Designing a minibinder for AP-5 complex subunit sigma-1

The target is AP-5 complex subunit sigma-1 from Heteroscleromorpha, possibly just one domain of it. The site takes in an exposed strand, the neighboring loops and several helices.

Target sequence: MVFAFLCHSVTGTPCRILYSAVFGDDLSMETDHDSTQKGQRTTRKEQLLQVSCRVQSEYGFRTAVKDRVHRSSEDTSNDHRFQPEKGFFRLYPGDPFLSAKAVVWSVIEECAYVMICELDENRLLAEIVLAVITRLIRDHVTSLEQKNAEILLKAEKTAAILHHFLPCGQLVFMNHRLIAQNERHLERTLATK

Starting binder, 63 residues: GLRIEREIDEDDEYAFNELRIRRGSRRVTIYGPPYRAPEISEEEFEEVIDVLERFARRLYGSQ

Computed backbone of the complex, before any changes:
């Protein structure tokens, strides 16, 4: 199960979450009865920001390494700007969630697309679904150079994409034909007011 | 049936507005744009939340 989806900028300090959806409850083996009584637990918003900052750091490290290699080799590749930078890391219990999570992320054109998964989820399937969702957001939401504003203003389109391609946080394998069928359903949803 | 709850924290610069969507055992919390995002006006922020709630009612209410 996917615990949450994030879309955030990788520029600025702190980076800024542009869209998020939470599908899971983040329960531990301990009995969790009343979140208001825990007082010392970070809020959901703070937890999501910690993940986005970690992704920003991972991305920043990779671009710094690439800049060094690029500078020393005199190799200029225009393709790296338009190809997603991708990664994966794990979160230990308590940091920041009660249970362990697996984070799959992708950055393209200074925008990060992130799935926070329960630890037992299929990583390869998560990466495939994240790539589809990222493409759909870029196709339907971020058509202009003002991508942050577009993501903020068109939140209902992102919600519709996730409804069809990540229904309630469930990863479903889709071949090319099923993806195309779901895209037709999505387009009907987006056309209806 | 469908329950949609909306909470807005206007006092926090990076506070997200919550749209909690519940129908039976299905549960999604969508966080809207930050209250004071510099890319959008306060009027645009309110409109986005209203549109998102309307879409949520359609997406989850008809099924």
């Amino acid at each position: 199960m996917v615990f949450a989806f994030l879309c955030h900028s990788v520029t600025g300090t702190p980076c800024r979450i542009l869209y998020s959806a939470v599908f899971g409850d983040d329960l531990s083996m301990e009995t969790d009865h009343d979140s208001t009584q825990k007082g010392q637990r970070t809020t959901r918003k703070e937890q999501l920001l910690q993940v986005s900052c970690r992704v920003q750091s991972e991305y920043g490290f990779r671009t710094a390494v690439k800049d060094r290699v690029h500078r020393s080799s005199e190799d200029t590749s225009n393709d790296h700007r338009f190809q997603p930078e991708k990664g994966f890391f794990r979160l230990y219990p308590g940091d920041p969630f009660l249970s362990a999570k697996a984070v799959v992320w992708s950055v393209i054109e200074e925008c990060a697309y992130v799935m926070i998964c329960e630890l037992d989820e299929n990583r390869l399937l998560a990466e495939i679904v994240l790539a589809v969702i990222t493409r759909l957001i870029r196709d339907h939401v971020t058509s202009l150079e003002q991508k942050n504003a577009e993501i903020l203003l068109k939140a209902e389109k992102t919600a519709a994409i996730l409804h069809h391609f990540l229904p309630c946080g469930q990863l479903v394998f889709m071949n090319h034909r099923l993806i195309a069928q779901n895209e037709r359903h999505l387009e009907r949803t987006l056309a209806t007011k | 049936g469908l329950r949609i709850e909306r909470e807005i924290d206007e006092d926090d610069e990076y506070a997200f507005n919550e749209l909690r969507i519940r129908r039976g055992s299905r549960r999604v919390t969508i966080y809207g744009p930050p209250y004071r995002a510099p890319e959008i006006s306060e009027e645009e922020f309110e409109e986005v939340i209203d549109v998102l709630e309307r879409f949520a009612r359609r997406l989850y209410g008809s099924q």

In the starting design, the binder's third strand pairs with the target's strand, with backbone hydrogen bonds from binder Thr29 and Tyr31 to target Val22 and Ser20. The following loop and the binder's helix lie across target Leu152, Leu153 and Glu156. All structures here are computed, and every verdict on binding is a prediction from a modeled interface, not a measurement. Each variant is made from the best design so far, called the parent.

The thing to know about glutamate 47 to arginine with phenylalanine 55 to methionine is that the pair is predicted to strengthen the interaction. Both sit in the binder's helix, where position 47 makes no lasting target contact either way. Met55 keeps the ring's contact with target Glu156 and adds Ala160 and Thr189, perhaps because a flexible chain fits better between them. Binder Leu59 also gains a backbone hydrogen bond to target His163. This variant becomes the parent.

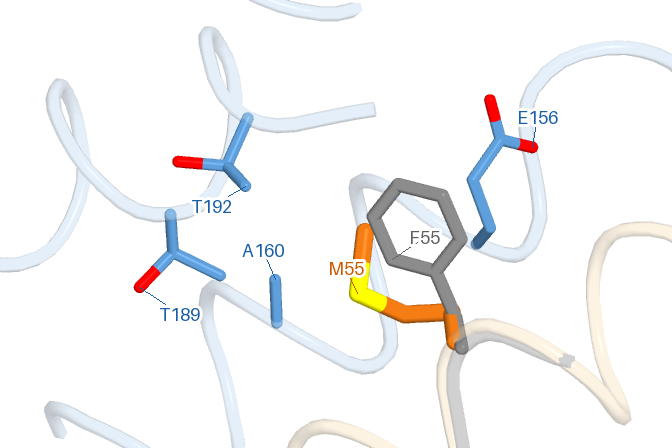
Phenylalanine 55 to methionine, with the old side chain gray, the new one orange, and target Glu156, Ala160, Thr189 and Thr192 blue. Each close-up shows one of several predicted models, with close polar atoms joined by dashes; the description keeps to bonds found in a majority of the models.

Relative to the parent, combining phenylalanine 16 to leucine, glycine 32 to leucine and proline 38 to valine seems, in the model, to strongly disfavor complex formation. In the parent's loops, Phe16 grazes target Lys45 and Pro38 rests on target Arg16, while the strand's Gly32 has no steady partner. The variant cannot be placed reliably, so its contacts offer no explanation.

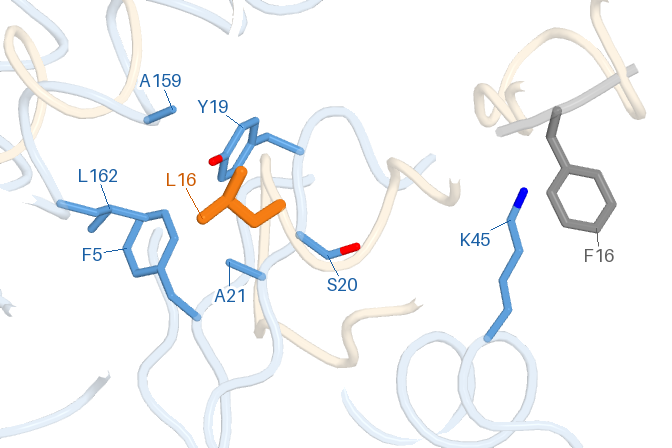
Phenylalanine 16 to leucine, overlaid on the parent's pose, with target Tyr19, Ser20 and Lys45.

Incorporating tyrosine 31 to phenylalanine, glycine 32 to leucine and proline 38 to valine is predicted to reduce affinity sharply. Besides pairing the strands, binder Tyr31 lies against target Val22, Arg44 and Leu48. Phenylalanine removes only its hydroxyl, but no dependable complex emerges to show which substitution matters.

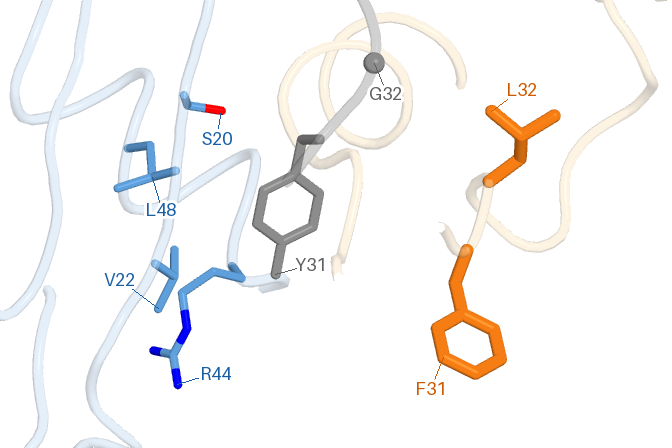
Tyrosine 31 to phenylalanine and glycine 32 to leucine, overlaid on the parent's pose, with target Ser20, Val22, Arg44 and Leu48.

If proline 33 to phenylalanine and valine 48 to arginine were introduced, binding would be expected to suffer. The loop's Pro33 sits against target Leu152, whereas Phe33 only brushes Leu152 and Ala155. In the helix, Arg48 still meets target Leu153. Binder Pro38 loses target Arg16, and binder Glu39 stops packing against target Asn148 and Ala149, suggesting that the added bulk shifts the loop.

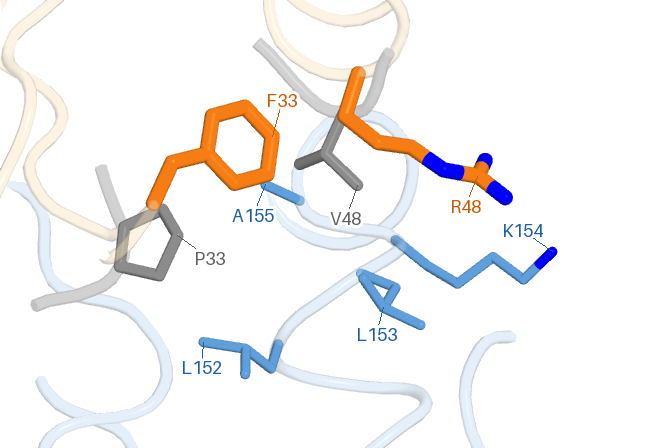
Proline 33 to phenylalanine and valine 48 to arginine, with target Leu152 through Ala155.

The main point about tyrosine 31 to phenylalanine, proline 34 to asparagine and proline 38 to valine is that together they greatly weaken the predicted interaction. The parent's Pro34, in the loop, only skims target Arg16 and Ile17. This variant has no trustworthy placement either. Valine 38 is common to all such cases so far, so the loop may depend on that proline's rigidity.

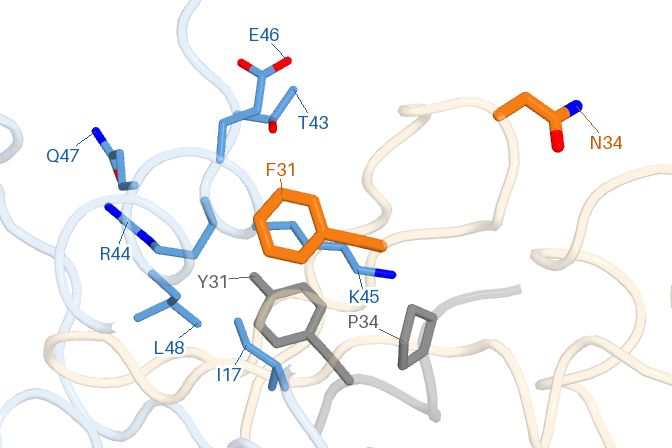
Tyrosine 31 to phenylalanine and proline 34 to asparagine, overlaid on the parent's pose, with target Ile17 and Thr43 through Leu48.

Compared with the parent, leucine 52 to methionine plus leucine 59 to isoleucine appears to make the modeled complex much less favorable. Along the binder's helix, Met52 retains target Ala155 and Glu156. Ile59 still touches target His163, but loses the backbone hydrogen bond to it and the packing against Ala159 and Ala160. Isoleucine branches closer to the backbone than leucine, which may keep it from fitting over those alanines.

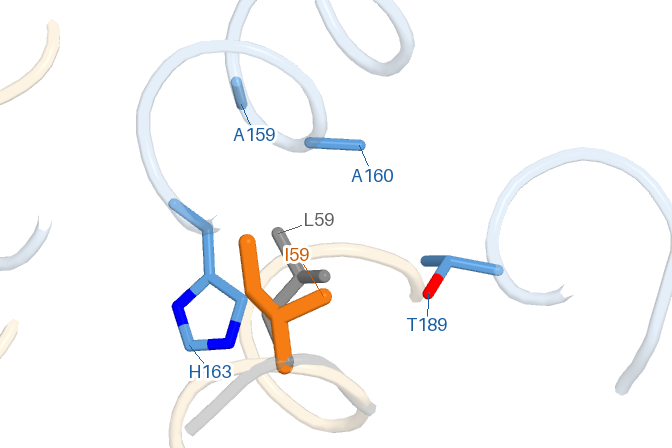
Leucine 59 to isoleucine, with target Ala159, Ala160, His163 and Thr189.

Incorporating phenylalanine 16 to leucine, glycine 32 to leucine and valine 51 to alanine is expected to boost affinity. Leu16 settles against target Lys45 and makes a backbone hydrogen bond to it, while binder Glu18 gains a salt bridge to the same lysine. Leu32 lightly touches target Tyr19 and Ala155, and the helix's Ala51 keeps target Glu156. Some contacts lapse, including the hydrogen bond from binder Leu59.

All three substitutions carry forward. The same leucines fare badly alongside valine 38, which casts more suspicion on that valine, although Ala51 also differs here.

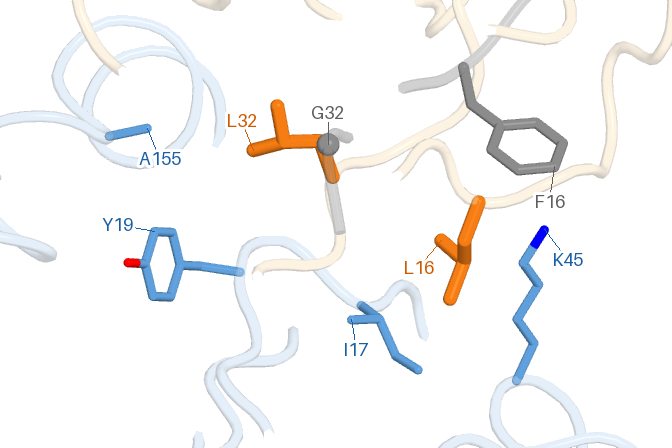
Phenylalanine 16 to leucine and glycine 32 to leucine, with the earlier binder overlaid on the variant's pose, beside target Ile17, Tyr19, Lys45 and Ala155.

If isoleucine 30 to asparagine, tyrosine 31 to aspartate and alanine 51 to lysine were combined, predicted binding would be severely compromised. The parent's Ile30 covers target Tyr19, and its Tyr31 spans target Val22, Arg44, Lys45 and Leu48. Short polar side chains plausibly cannot replace that nonpolar surface, though the variant's placement is too uncertain to confirm this.

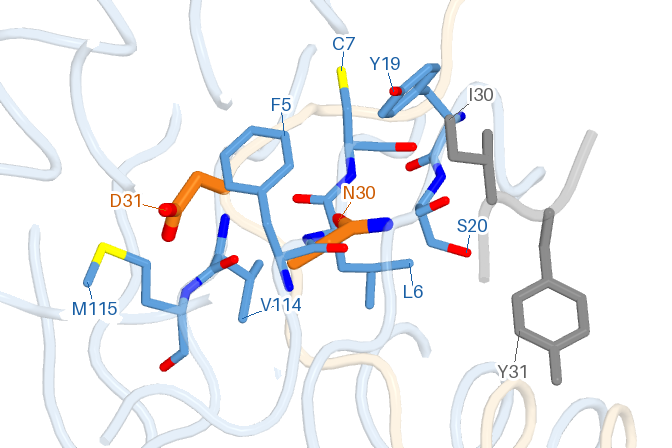
Tyrosine 31 to aspartate and isoleucine 30 to asparagine, overlaid on the parent's pose, with target Phe5, Tyr19 and Ser20.

The thing to know about isoleucine 40 to alanine with glutamate 44 to arginine is that the predicted interaction stays about the same. In the loop, Ala40 gives up most of isoleucine's contact with target Leu152 and Leu153, while the helix's Arg44 still meets Leu153. Among other shifts, binder Leu32 closes onto target Tyr19 and Leu152, which may compensate. The parent is retained.

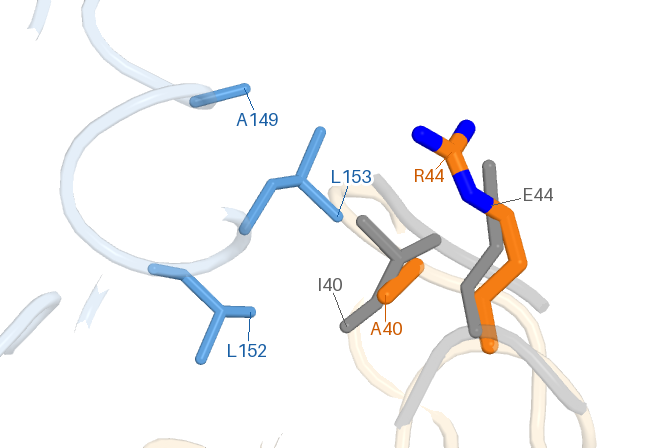
Isoleucine 40 to alanine and glutamate 44 to arginine, with target Ala149, Leu152 and Leu153.

Relative to the parent, arginine 27 to lysine with alanine 51 to leucine seems to leave modeled complex formation essentially unaffected. The strand's Lys27 forms a salt bridge with target Asp25, which the arginine only grazes, and Leu51 meets target Glu156 as alanine does. An exposed salt bridge may be worth little because water competes for the charges. Neither substitution is kept.

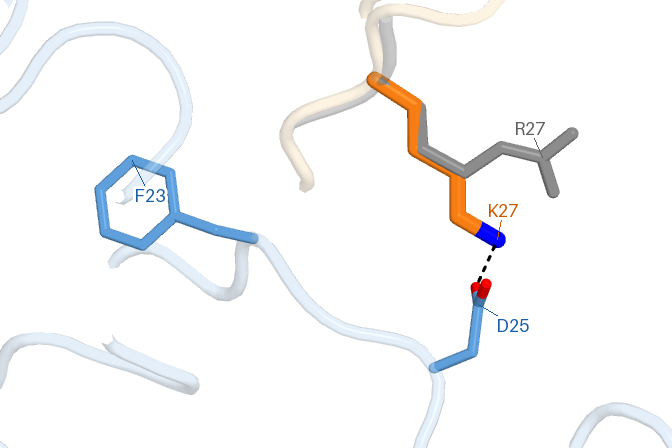
Arginine 27 to lysine, with target Phe23 and Asp25.

Incorporating glutamate 18 to lysine, arginine 26 to glutamine and proline 33 to arginine is predicted to reduce affinity. Lys18, on the binder's second strand, loses the salt bridge to target Lys45, as one would expect of like charges. Arg33 gives up proline's packing against target Leu18 and Leu152, while Gln26 keeps target Cys168. Binder Leu16 also loses its hydrogen bond, so several causes are plausible.

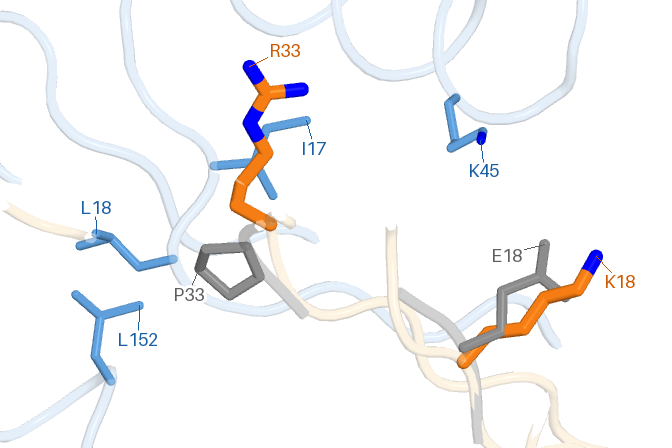
Proline 33 to arginine and glutamate 18 to lysine, with target Ile17, Leu18, Lys45 and Leu152.

If leucine 16 to proline and glutamate 39 to glycine were introduced, the model suggests binding would be compromised. Pro16 loses both the packing and the backbone hydrogen bond with target Lys45, possibly because proline constrains the loop and has no amide hydrogen. Gly39 lacks the side chain that forms a salt bridge with target Arg16 and lies against Ala149 and Leu152.

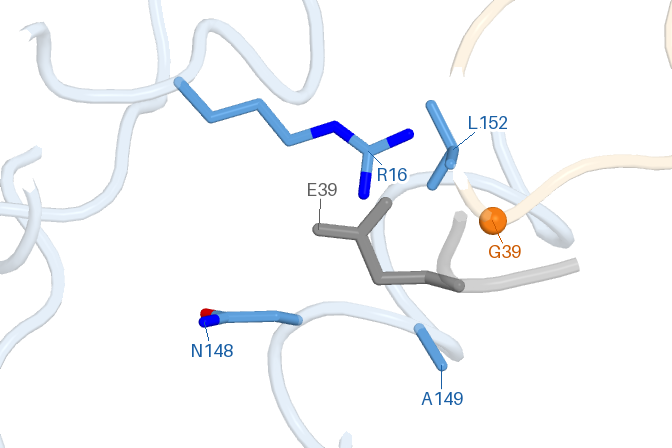
Glutamate 39 to glycine, with target Arg16, Asn148, Ala149 and Leu152.

What matters about arginine 27 to tyrosine, glutamate 44 to arginine and leucine 52 to arginine is that the set greatly weakens the computed interaction. No reliable bound arrangement is found. Binder Arg44 is tolerated in an earlier variant, which points toward the other substitutions. Leu52 lies against target Ala155 and Glu156, where a long charged chain may not fit.

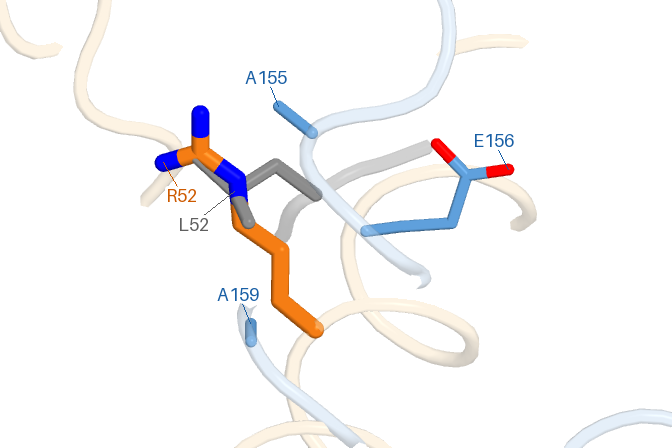
Leucine 52 to arginine, overlaid on the parent's pose, with target Ala155, Glu156 and Ala159.

Against the parent, leucine 16 to glutamate, leucine 52 to histidine and tyrosine 60 to glutamine are predicted to strongly disfavor complex formation. Glu16 touches target Lys45 without the backbone hydrogen bond, and binder Glu18 loses its salt bridge. In the helix, Gln60 drops faint contacts with target His163 and Cys168. His52 keeps leucine's partners and adds target Ala159, but a polar ring may be a poor match for alanines.

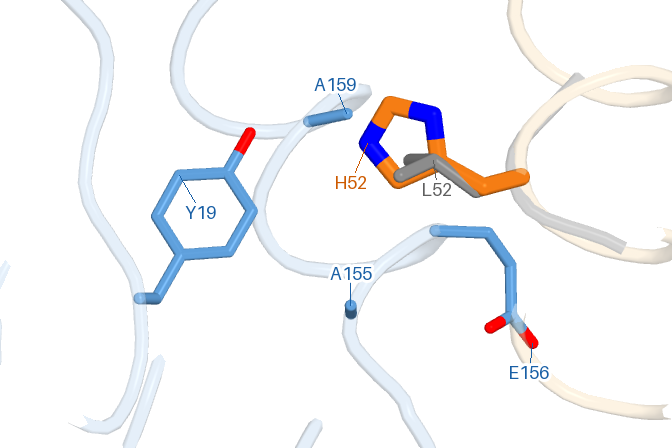
Leucine 52 to histidine, with target Tyr19, Ala155, Glu156 and Ala159.

Incorporating leucine 16 to valine, glutamate 18 to aspartate and leucine 59 to isoleucine is expected to cut affinity steeply. Val16 and Asp18 are shorter than the residues they replace, and both lose target Lys45. Ile59 again keeps target His163 and loses Ala160. The chemistry is conserved throughout, so reach and shape are the likely issues.

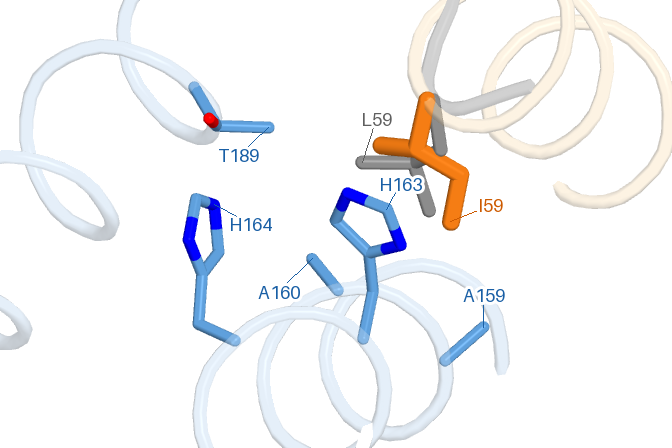
Leucine 59 to isoleucine, with target Ala159, Ala160, His163, His164 and Thr189.

If alanine 15 to leucine, glutamate 18 to methionine and arginine 26 to tyrosine were combined, binding would be expected to weaken. Leu15 gives the loop a new contact with target Lys45, and Tyr26 stays on target Cys168. Uncharged Met18 loses that lysine, however, and binder Leu52 slips off target Glu156. The new nonpolar contact apparently does not make up for these losses.

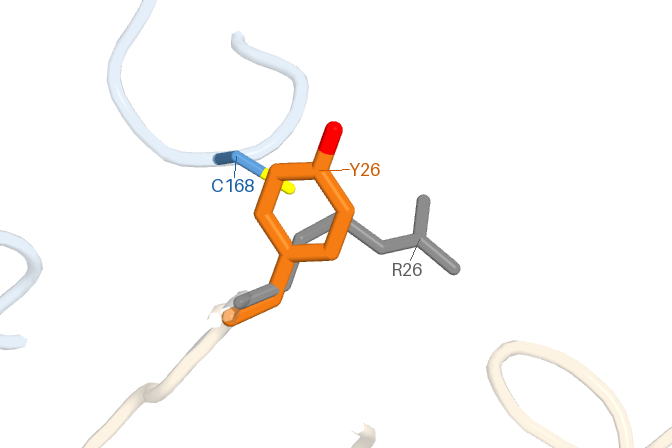
Arginine 26 to tyrosine, with target Cys168.

The thing to know about valine 28 to glutamine with glutamate 39 to glycine is that the pair weakens the predicted interaction. The strand's Gln28 still meets target Phe23, though a polar amide may suit that ring less well. Gly39 again forfeits the salt bridge and packing, while binder Pro38 trades its packing against target Arg16 for a backbone hydrogen bond. Either substitution could be responsible.

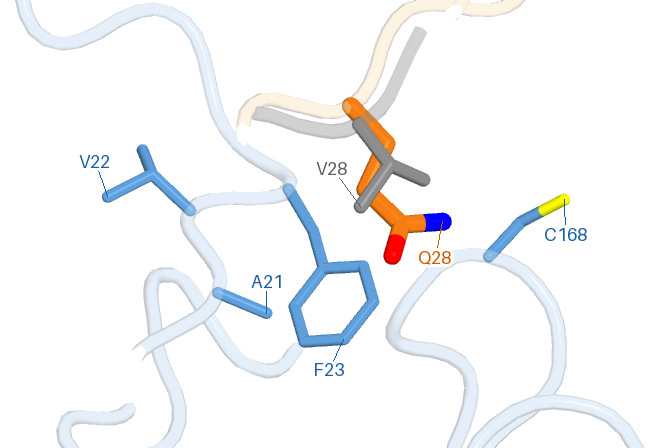
Valine 28 to glutamine, with target Ala21, Val22, Phe23 and Cys168.

Relative to the parent, glutamate 46 to arginine with valine 48 to alanine seems, in the model, to favor complex formation. Helix position 46 has no steady partner before or after, and Ala48 keeps target Leu153. Binder Tyr31 gains packing against target Ser20, and binder Leu32 against target Tyr19 and Leu152. Meanwhile, binder Pro38 leaves target Arg16, and binder Glu39 loses its salt bridge and its contact with target Ala149. A smaller residue 48 may let the binder settle differently, though its effect is not isolated. Both substitutions are kept.

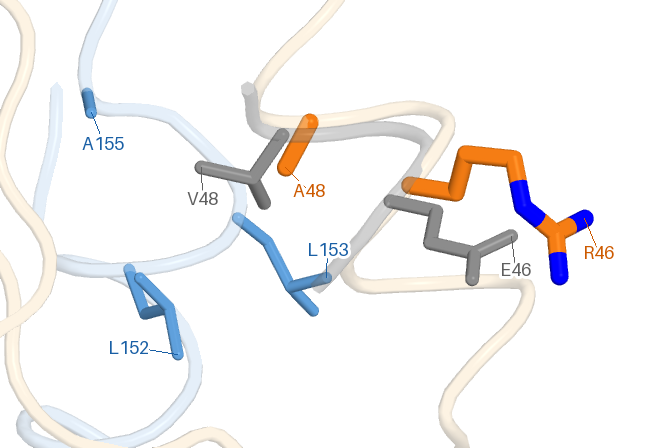
Valine 48 to alanine and glutamate 46 to arginine, with target Leu152, Leu153 and Ala155.

That variant is the best overall, with far better predicted binding than the starting design and a confidently modeled interface. Its new residues are Leu16, Leu32, Arg46, Arg47, Ala48, Ala51 and Met55.

Final binder: GLRIEREIDEDDEYALNELRIRRGSRRVTIYLPPYRAPEISEEEFRRAIDALERMARRLYGSQ

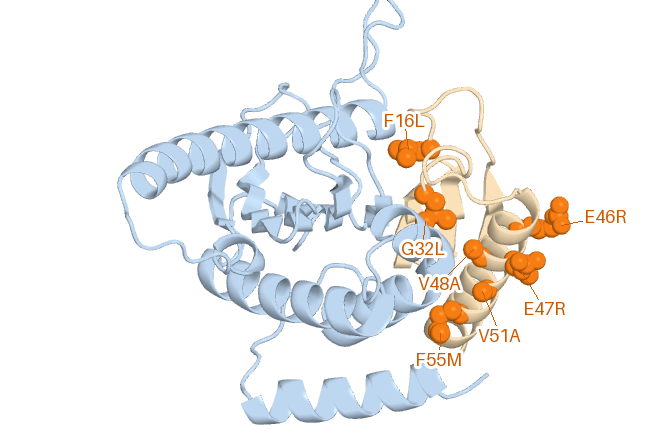
The final complex, with the target pale blue, the binder pale orange and the side chains that differ from the start as orange spheres.

For this target, the predictions favor a binder strand paired with target Ser20 and Val22 and carrying largely nonpolar side chains. That means Val28 against target Phe23, Ile30 and Leu32 against target Tyr19, and the Tyr31 ring across target Arg44, Lys45 and Leu48. They also favor holding target Lys45 with leucine at binder position 16 and glutamate at 18. In the loop, they favor keeping Pro33 and Pro38, which both end up against target Leu152.

Along the binder's helix, the preferred pattern is alanine at 48, leucine at 52, methionine at 55 and leucine at 59, covering the target from Leu153 to His163. Binder positions 40, 44 and 51 look more forgiving.

The predictions argue against valine at binder position 38, isoleucine at 59, glycine at 39, bulky replacements at 33, polar residues at 28, 30 or 52, and shortening or removing the acid at 18. Each of these appears only alongside other substitutions, so the warnings that recur across variants deserve the most weight.